# Nanobody mutations at the surface of a DUF4259 domain-containing protein

The surface covered by this nanobody is a patch of helices and connecting loops on a DUF4259 domain-containing protein. It is rich in aspartate and glutamate, with arginines along one side and scattered nonpolar side chains.

Target sequence: MPETPPARPASRPDLRDGGAADSPTDTVGAMGAEGTTPGPEALLHSGLTTLGEVACRYQADEICPEDLPVIAAEALAAGLDSPTLCELAGWPRHADARDIRDAFEQALAESGIELPDPSLARRHALRRLAARLIDGETAPADLVTDDWWETEVETAAERSFVALIPQCECCIEYTLGLDQQTWTAQLRIAALALTSSPPIGPGC

Starting nanobody: EVQLVESGGGLVQAGGSLGLSCSASGLSFSGRIMGWYRQAPGKQREFVARINWRESTNYADTVKGRFTISRDNAKNTVYLQMNSLKPEDTAVYYCSSKRLGGPAYWGQGTLVTVSS

The predicted pose of the binder on its target:
């Protein structure tokens, strides 16, 4: 057995992490999976507020483009009225990501929603990532091969967390000399420090 | 079933160039993060290059300025153009593909040998 892709010995995806469906990782697209009772204010603002939250996550590269047609359909069902949302909602999931992106951004403009600054969106996303690690919704191993380690950050808590995100899965044990248990513990401590730190300013 | 097939590896002299490609099937290619990694004999696998669905790219410091990753969504193919090759670039090169926040899939690798 070659050791070349050793990072993923036959561990099955956790069903909670979206094994059969991608529900648990998308805020908007996940509503089909587990029952949650939306609060009264969530219903009152769901269309516009939800699309605004999607715009922040989109700008942070937290949303797979293939999920945007479904998100567009959900926004229409929530009462938004955009010609481009109507168009996008009918697109296949495997449409070209550049076309999907262009349509989504046009739909945001039609709905009066501004895309946030990308660096600010990424800092907010970093906090969401830390919260998911604390809650067990994201495993530490799933951080590998994302570009979180290159996130431009502004605070000590952000820097401490990003510094623990590896470039590749096997580098923790072989290059850094850290065992997995120590690395996971340090990552959790840094995540707690980040989520407990003062909130990021407005813009998302 | 997800399949990633690398091609283009071979023997090349130092200072030369070589282009790798990775064909993907069984996945929705245009929205995925595509990457190249390499593993030299006796060493750990290391990151080489990554390109996301916005065509934003990242490179390892050791290859910046010499290697270029690109993608062709119509062909479900990611490329690695390697210029100014050095003997230190000798490795098995692996293609990777993942959805944001999901597990990575790996190809079987293609061997690049750079002779001095």
């Amino acid at each position: 057995m070659p050791e070349t892709p050793p990072a993923r010995p036959a561990s099955r995806p956790d069903l909670r992490d979206g094994g059969a469906a991608d529900s648990p990782t998308d805020t908007v697209g996940a509503m089909g999976a587990e029952g949650t009772t939306p609060g009264p204010e969530a219903l009152l603002h769901s269309g516009l507020t939800t699309l605004g939250e999607v715009a922040c996550r989109y700008q942070a590269d937290e949303i797979c483009p293939e999920d945007l047609p479904v998100i567009a359909a959900e926004a229409l069902a929530a009462g938004l009225d955009s010609p481009t949302l109507c168009e996008l909602a009918g697109w296949p999931r495997h449409a070209d990501a550049r076309d999907i992106r262009d349509a989504f951004e046009q739909a945001l403009a039609e709905s009066g929603i501004e895309l946030p600054d990308p660096s600010l969106a990424r800092r907010h996303a970093l906090r969401r990532l830390a919260a998911r690690l604390i809650d067990g919704e994201t495993a530490p191993a799933d951080l590998v091969t994302d570009d979180w380690w290159e996130t431009e950050v502004e605070t000590a808590a952000e820097r401490s967390f990003v510094a623990l995100i590896p470039q590749c899965e096997c580098c923790i044990e072989y290059t850094l000399g850290l065992d997995q248990q120590t690395w996971t513990a340090q990552l959790r401590i840094a995540a707690l420090a980040l989520t407990s730190s003062p909130p990021i300013g407005p813009g998302c | 079933e997800v399949q990633l097939v690398e091609s283009g590896g071979g023997l090349v002299q130092a200072g030369g160039s070589l282009g790798l490609s990775c064909s993907a099937s069984g996945l929705s290619f245009s929205g995925r993060i595509m990457g190249w990694y390499r593993q030299a004999p006796g060493k750990q696998r290391e990151f080489v290059a990554r390109i996301n669905w916005r065509e934003s790219t990242n490179y390892a410091d050791t290859v910046k300025g010499r290697f270029t990753i690109s993608r062709d969504n119509a062909k479900n193919t990611v490329y690695l153009q390697m210029n100014s090759l050095k003997p230190e670039d000798t490795a098995v090169y692996y293609c990777s593909s993942k959805r944001l926040g999901g597990p990575a899939y790996w190809g079987q690798g293609t061997l690049v040998t750079v002779s001095s």

Numbering is sequential along each chain, with no antibody scheme applied. Nothing here is measured: structures and binding effects alike are computational predictions. Each candidate is compared with its parent, the best design up to that point.

## CDR1 and the target's P65–E66 segment

G31I+E55S alters CDR1, where G31 grazes target P65, and CDR2, where E55 forms a salt bridge with target R98. The variant behaves in the model as a severely compromised binder, and no reliable pose emerges. Crowding by the branched isoleucine or loss of the salt bridge could be responsible.

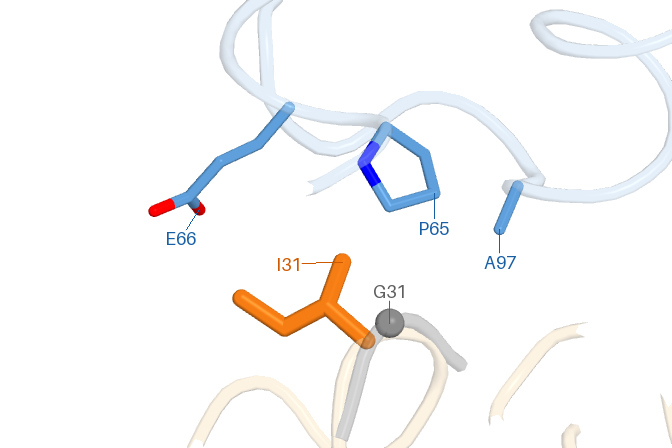
G31I near target P65, E66 and A97, with the old side chain in gray, the new one in orange and target residues in blue. These views use one predicted model apiece and draw its polar contacts as dashes; only those that persist from model to model count as bonds in the text.

G31S gives the glycine beside target P65 a small polar side chain. In simulations of the complex, this variant is predicted to bind more favorably than the parent. S31 packs against target P65 and E66 and hydrogen-bonds to the E66 backbone, which probably explains the gain. As the pose shifts, binder R50 trades target D147 for the Q167 backbone, and binder W53 trades target R101 for C64. G31S is carried forward.

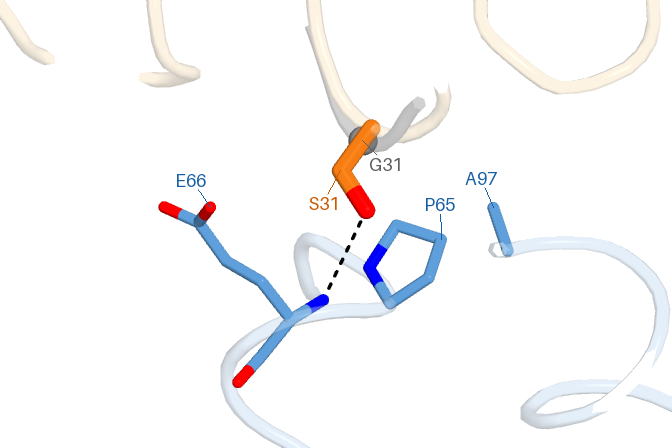
G31S with target P65, E66 and A97.

## The arginines of CDR2 and CDR3

R50A+G101A replaces a CDR2 arginine that hydrogen-bonds to the backbone of target Q167 and a CDR3 glycine with no steady contact. With this pair, the modelled complex seems more loosely bound. A50 packs on target D146, while A101 only brushes target D17 and A20. Removing a positive charge near acidic residues may be costly, but so may restricting the CDR3 backbone.

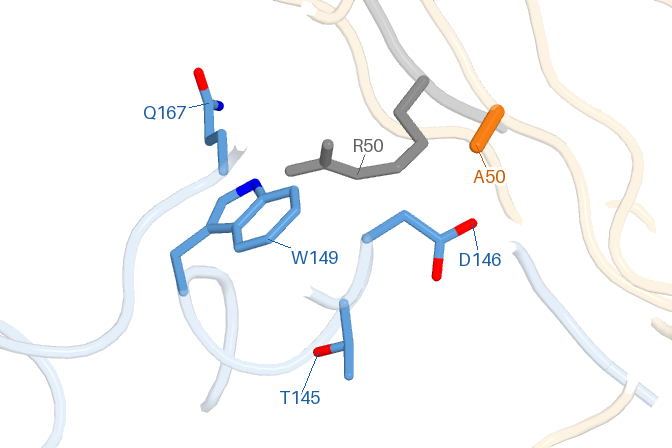
R50A with target T145, D146, W149 and Q167.

S30D+R99K changes S30 in CDR1, which packs on target A97 and hydrogen-bonds to its backbone, and R99 in CDR3, which forms salt bridges with target E66 and D67. Applied to the parent, the pair is predicted to disfavor binding. D30 loses the hydrogen bond, and K99 packs on target C64 but pairs only with E66. Lysine may span neighboring carboxylates less well than arginine does, although either mutation could account for the decline.

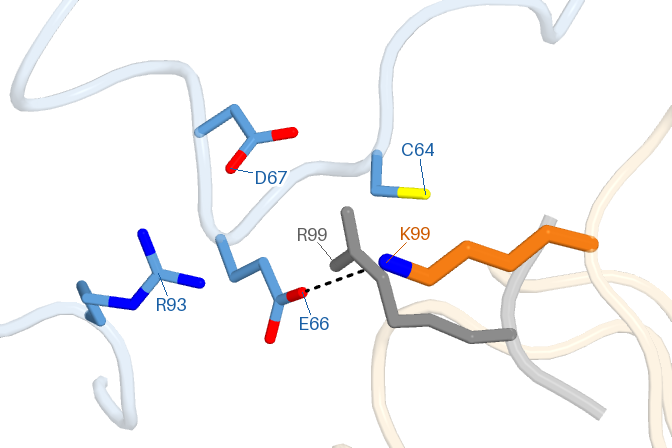
R99K with target C64, E66, D67 and R93.

N52R+R99K combines the same replacement of the arginine bridging target E66 and D67 with a change at CDR2 N52, which lightly touches target D61. In silico, this looks like a major downgrade. R52 forms salt bridges with target D61 and D146 but lies near the like-charged target R122, and K99 again lacks the bridge to D67. The steeper decline suggests that N52R is less well tolerated than S30D alongside K99.

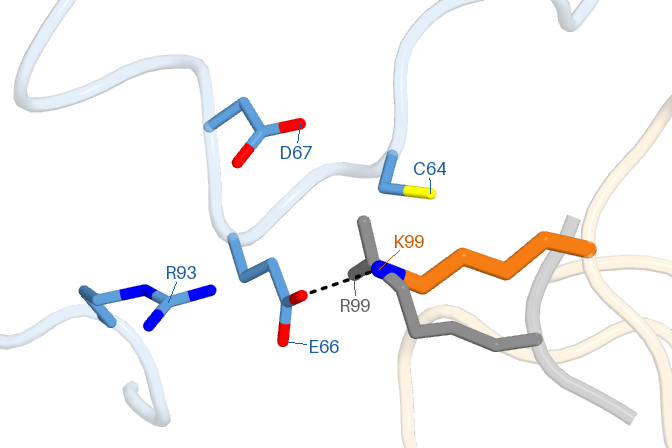
R99K with target C64, E66, D67 and R93.

## CDR3 and the target's E62–C64 loop

S31F+L100R replaces the serine bonded to the target E66 backbone and the CDR3 leucine that packs on target E62, I63 and C64. The variant is predicted to be a badly compromised binder. F31 packs on target I63, C64 and P65 without the hydrogen bond. R100 leaves the loop for target D147 and W148, gaining a salt bridge but approaching target R122. The new contacts apparently fail to compensate for those lost.

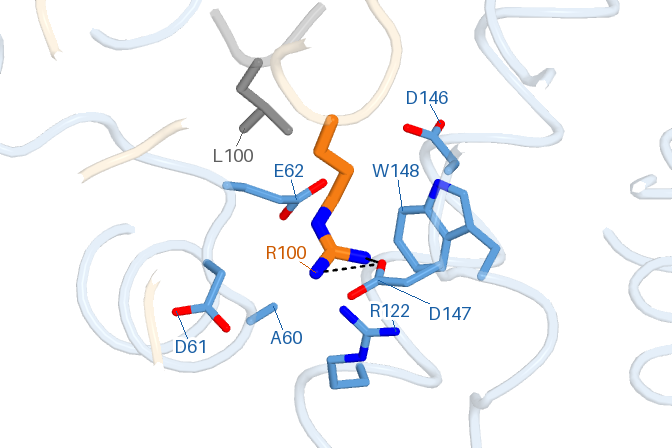
L100R with target D61, E62, R122, D146, D147 and W148.

L100D substitutes a short acidic side chain for the leucine lying against target E62–C64. In simulations, its computed binding is far less favorable than the parent's. D100 packs on target W148 instead, and in the shifted pose binder S31 loses its hold on target E66. A carboxylate probably suits this site poorly, since it gives up nonpolar packing and adds negative charge to an acidic neighborhood.

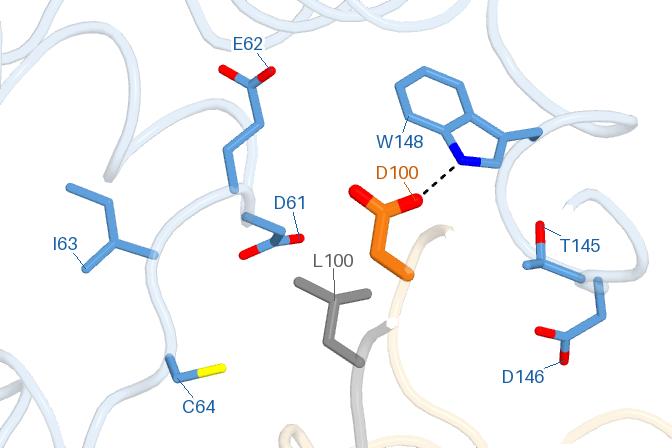
L100D with target D61, E62, I63, C64, D146 and W148.

## CDR1 and CDR2 across the binding face

S30T+I33F enlarges two CDR1 residues: S30, bonded to the backbone of target A97, and I33, in glancing contact with target T145 and D146. The modelled complex seems much more loosely bound and has no dependable pose. Either the added methyl or the aromatic ring may lack room, but no contacts are available to tell.

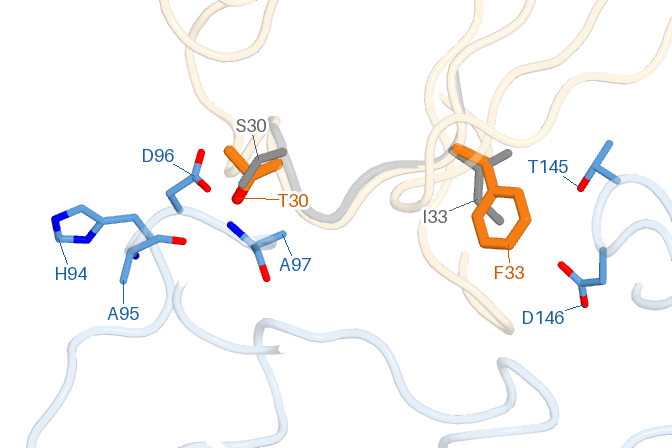
S30T+I33F laid onto the parent's pose, with target H94, A95, D96, A97, T145 and D146.

S30K+R50D changes the residues that hydrogen-bond to the backbones of target A97 and Q167, respectively. The pair is predicted to disfavor binding strongly, and the model finds no convincing placement. Reversing the charge at position 50 near target D146 and D147 is a plausible cause, though the long lysine may also interfere.

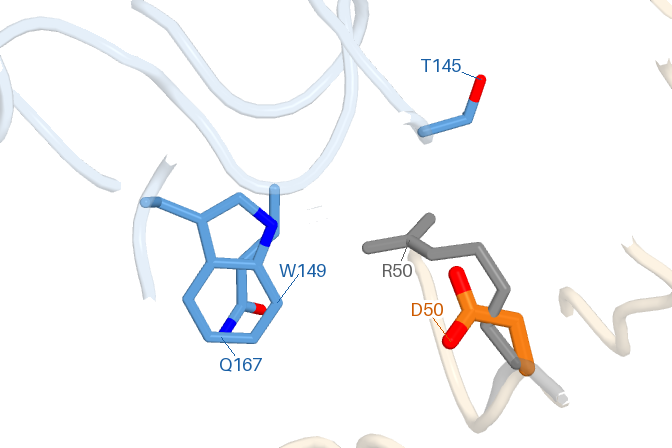
R50D laid onto the parent's pose, with target T145, W149 and Q167.

R50Y puts an aromatic ring in place of the arginine bonded to the target Q167 backbone. Checked in silico, it looks like a downgrade. Y50 packs on target D147 but loses the hydrogen bond, and binder framework residue Y37 parts from target C168. Together with the alanine and aspartate candidates, this suggests that the site favors a long, positively charged hydrogen-bond donor.

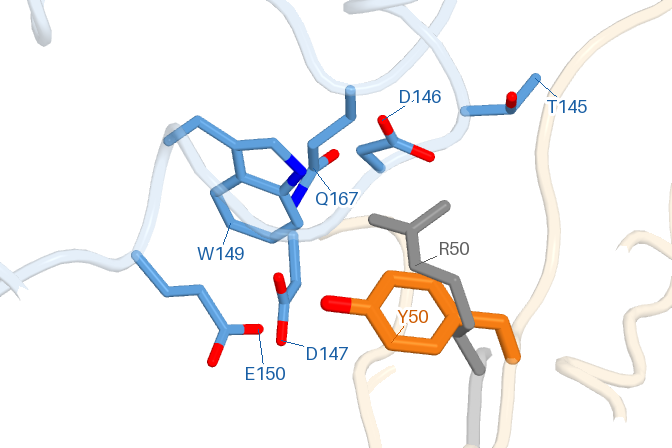
R50Y with target T145, D146, D147, W149, E150 and Q167.

R54Y replaces a CDR2 arginine that hydrogen-bonds to the target Y58 backbone, forms a salt bridge with target D61 and packs against the like-charged target R101. The variant behaves computationally as a binder about equivalent to the parent. In a different pose, Y54 packs on target P65, A97 and R101. New packing and relief of repulsion may offset the lost polar bonds. The parent is retained.

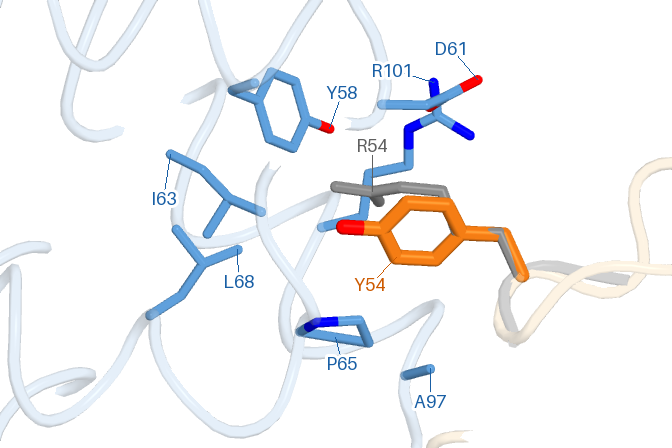
R54Y with the parent laid onto the new pose, showing target Y58, D61, P65, A97 and R101.

N52L exchanges the asparagine that lightly touches target D61 for a nonpolar residue of similar size. In simulations, the variant is predicted to bind far less favorably than the parent. L52 has no steady contact, and binder Y37 loses target C168. These small changes hardly explain so large an effect, although leucine may be ill suited to the surrounding carboxylates.

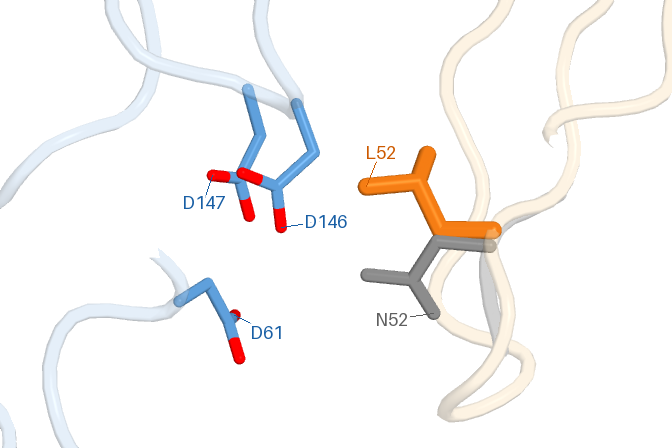
N52L with target D61, D146 and D147.

## The CDR1 edge and the acidic center

S28V removes a CDR1 hydroxyl from a residue that hydrogen-bonds to target E66 and packs against it. The modelled complex seems about as tightly bound as before. V28 packs on target E66 and H94, while elsewhere binder K98 gains a hydrogen bond to target T145 and binder R50 loses its bond to Q167. The hydroxyl appears dispensable, but the parent stays unchanged.

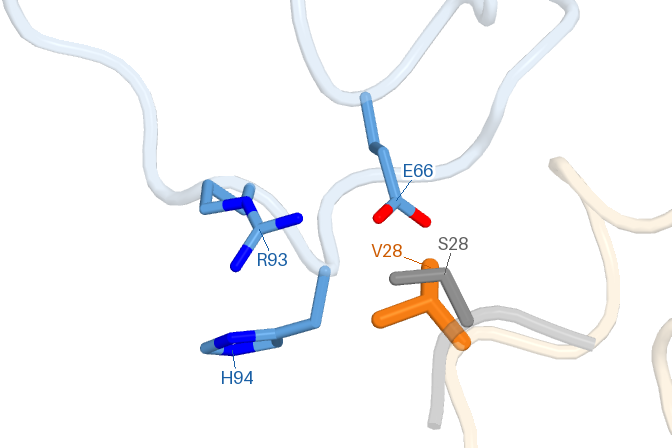
S28V with target E66, R93 and H94.

N52D+L100F alters the asparagine beside target D61 and the leucine packed on target E62–C64. Applied to the parent, the pair is predicted to disfavor binding heavily, leaving no credible pose. D52 may be repelled by the target's aspartates, and F100 may be too bulky. Their effects cannot be separated.

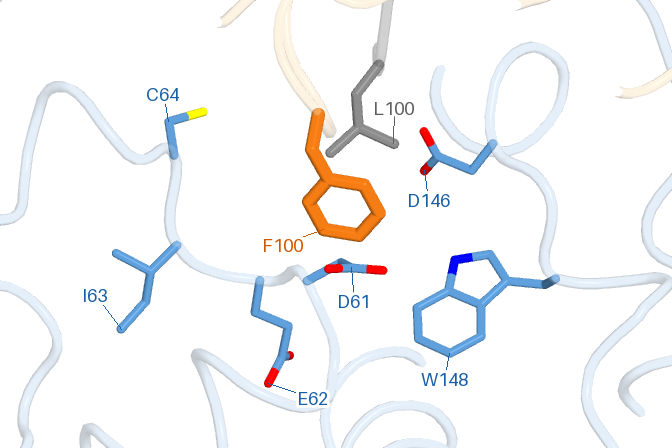
L100F with target D61, E62, I63, C64, D146 and W148.

S28P places a rigid ring at the serine that hydrogen-bonds to target E66. In silico, it looks like an upgrade. P28 packs on target E66, R93 and H94, and the pose shifts so that binder R32 forms a salt bridge with E66. Because valine gives no gain here, proline may help by shaping CDR1 as well as by packing. S28P joins G31S in the parent.

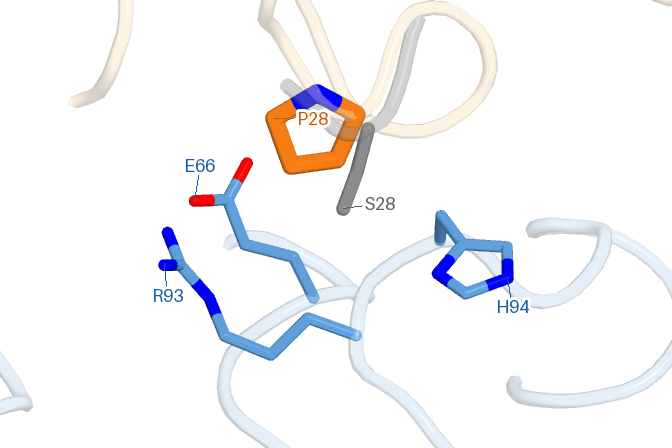
S28P with the parent laid onto the new pose, showing target E66, R93 and H94.

S31R+R50D replaces the serine fitted against target P65 and E66, along with R50, which in this parent only skims target D146, D147, W149 and Q167. The variant is predicted to be a severely compromised binder, with no trustworthy pose. R31 may overfill a site suited to serine, and D50 again faces acidic residues, but neither is examined alone.

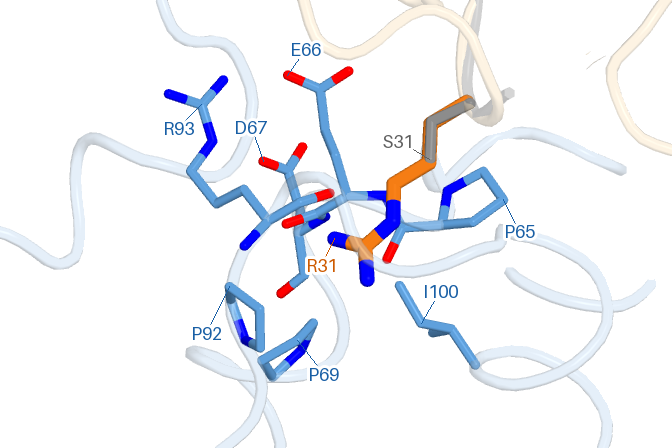
S31R laid onto the parent's pose, with target P65, E66, D67, P92 and R93.

N58S+L100P shortens CDR2 N58, which grazes target D147 and E150, and replaces the CDR3 leucine on target E62–C64. In simulations, this variant's computed binding is far more favorable than the parent's. S58 hydrogen-bonds to D147 and E150, and P100 keeps the packing on E62 and C64. In the shifted pose, binder R50 bonds to the target T145 backbone, and binder framework residue D61 bonds to target Q167. Serine may position its donor better and proline may stiffen CDR3, but neither can be credited separately. Both are carried forward.

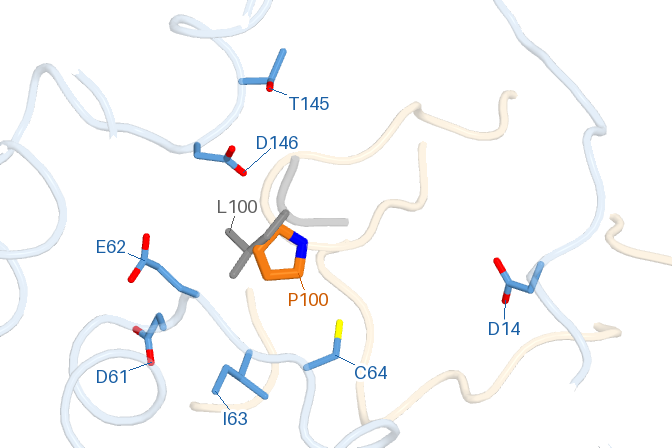
L100P with target D61, E62, I63, C64, T145 and D146.

## The interface as a whole

The best design carries S28P+G31S+N58S+L100P. It is predicted to bind far more favorably than the starting nanobody, and its interface is modelled with confidence.

Resulting sequence: EVQLVESGGGLVQAGGSLGLSCSASGLPFSSRIMGWYRQAPGKQREFVARINWRESTSYADTVKGRFTISRDNAKNTVYLQMNSLKPEDTAVYYCSSKRPGGPAYWGQGTLVTVSS

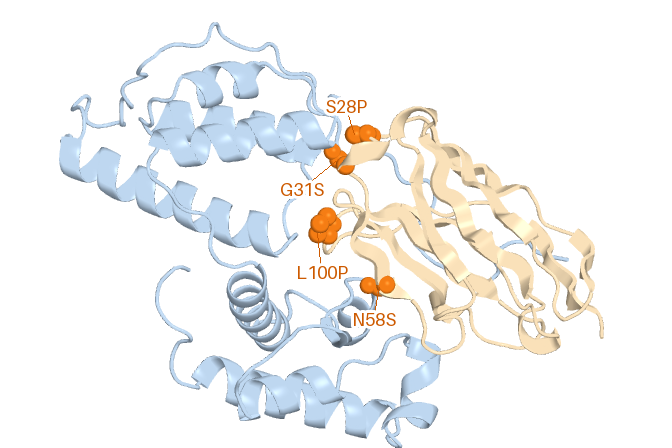
The final complex, with the target in pale blue, the binder in pale orange and the side chains that differ from the start as orange spheres.

The predictions favor a binder that meets this target's carboxylates with well-placed basic residues and hydrogen-bond donors. Binder R32 and R99 pair with target E66, and R99 also reaches D67. Binder R54 and N52 engage target D61, while binder K98 pairs with target D146, R50 with D147, and S58 hydrogen-bonds to D147 and E150. Of the mutations tried among these residues, tyrosine at position 54 is tolerated as an alternative to arginine, in a different pose.

Close to the target's loops, the predictions favor compact side chains: serines at binder positions 30 and 31 for the backbones of target A97 and E66, proline at 28 against target E66 and R93, and leucine or proline at 100 against target E62 and C64. Binder W53, which is never mutated, supplies aromatic packing along target D61–P65.

The predictions argue against replacing binder R50 or N52 and against aspartate at position 100. Bulky residues at 31, larger residues at 30, lysine at 99, and arginine or phenylalanine at 100 also appear unfavorable, though only in paired mutations. Extra positive charge is no guarantee of better predicted binding, since candidates that gain salt bridges can still fare poorly, perhaps because they lose packing or approach target R122.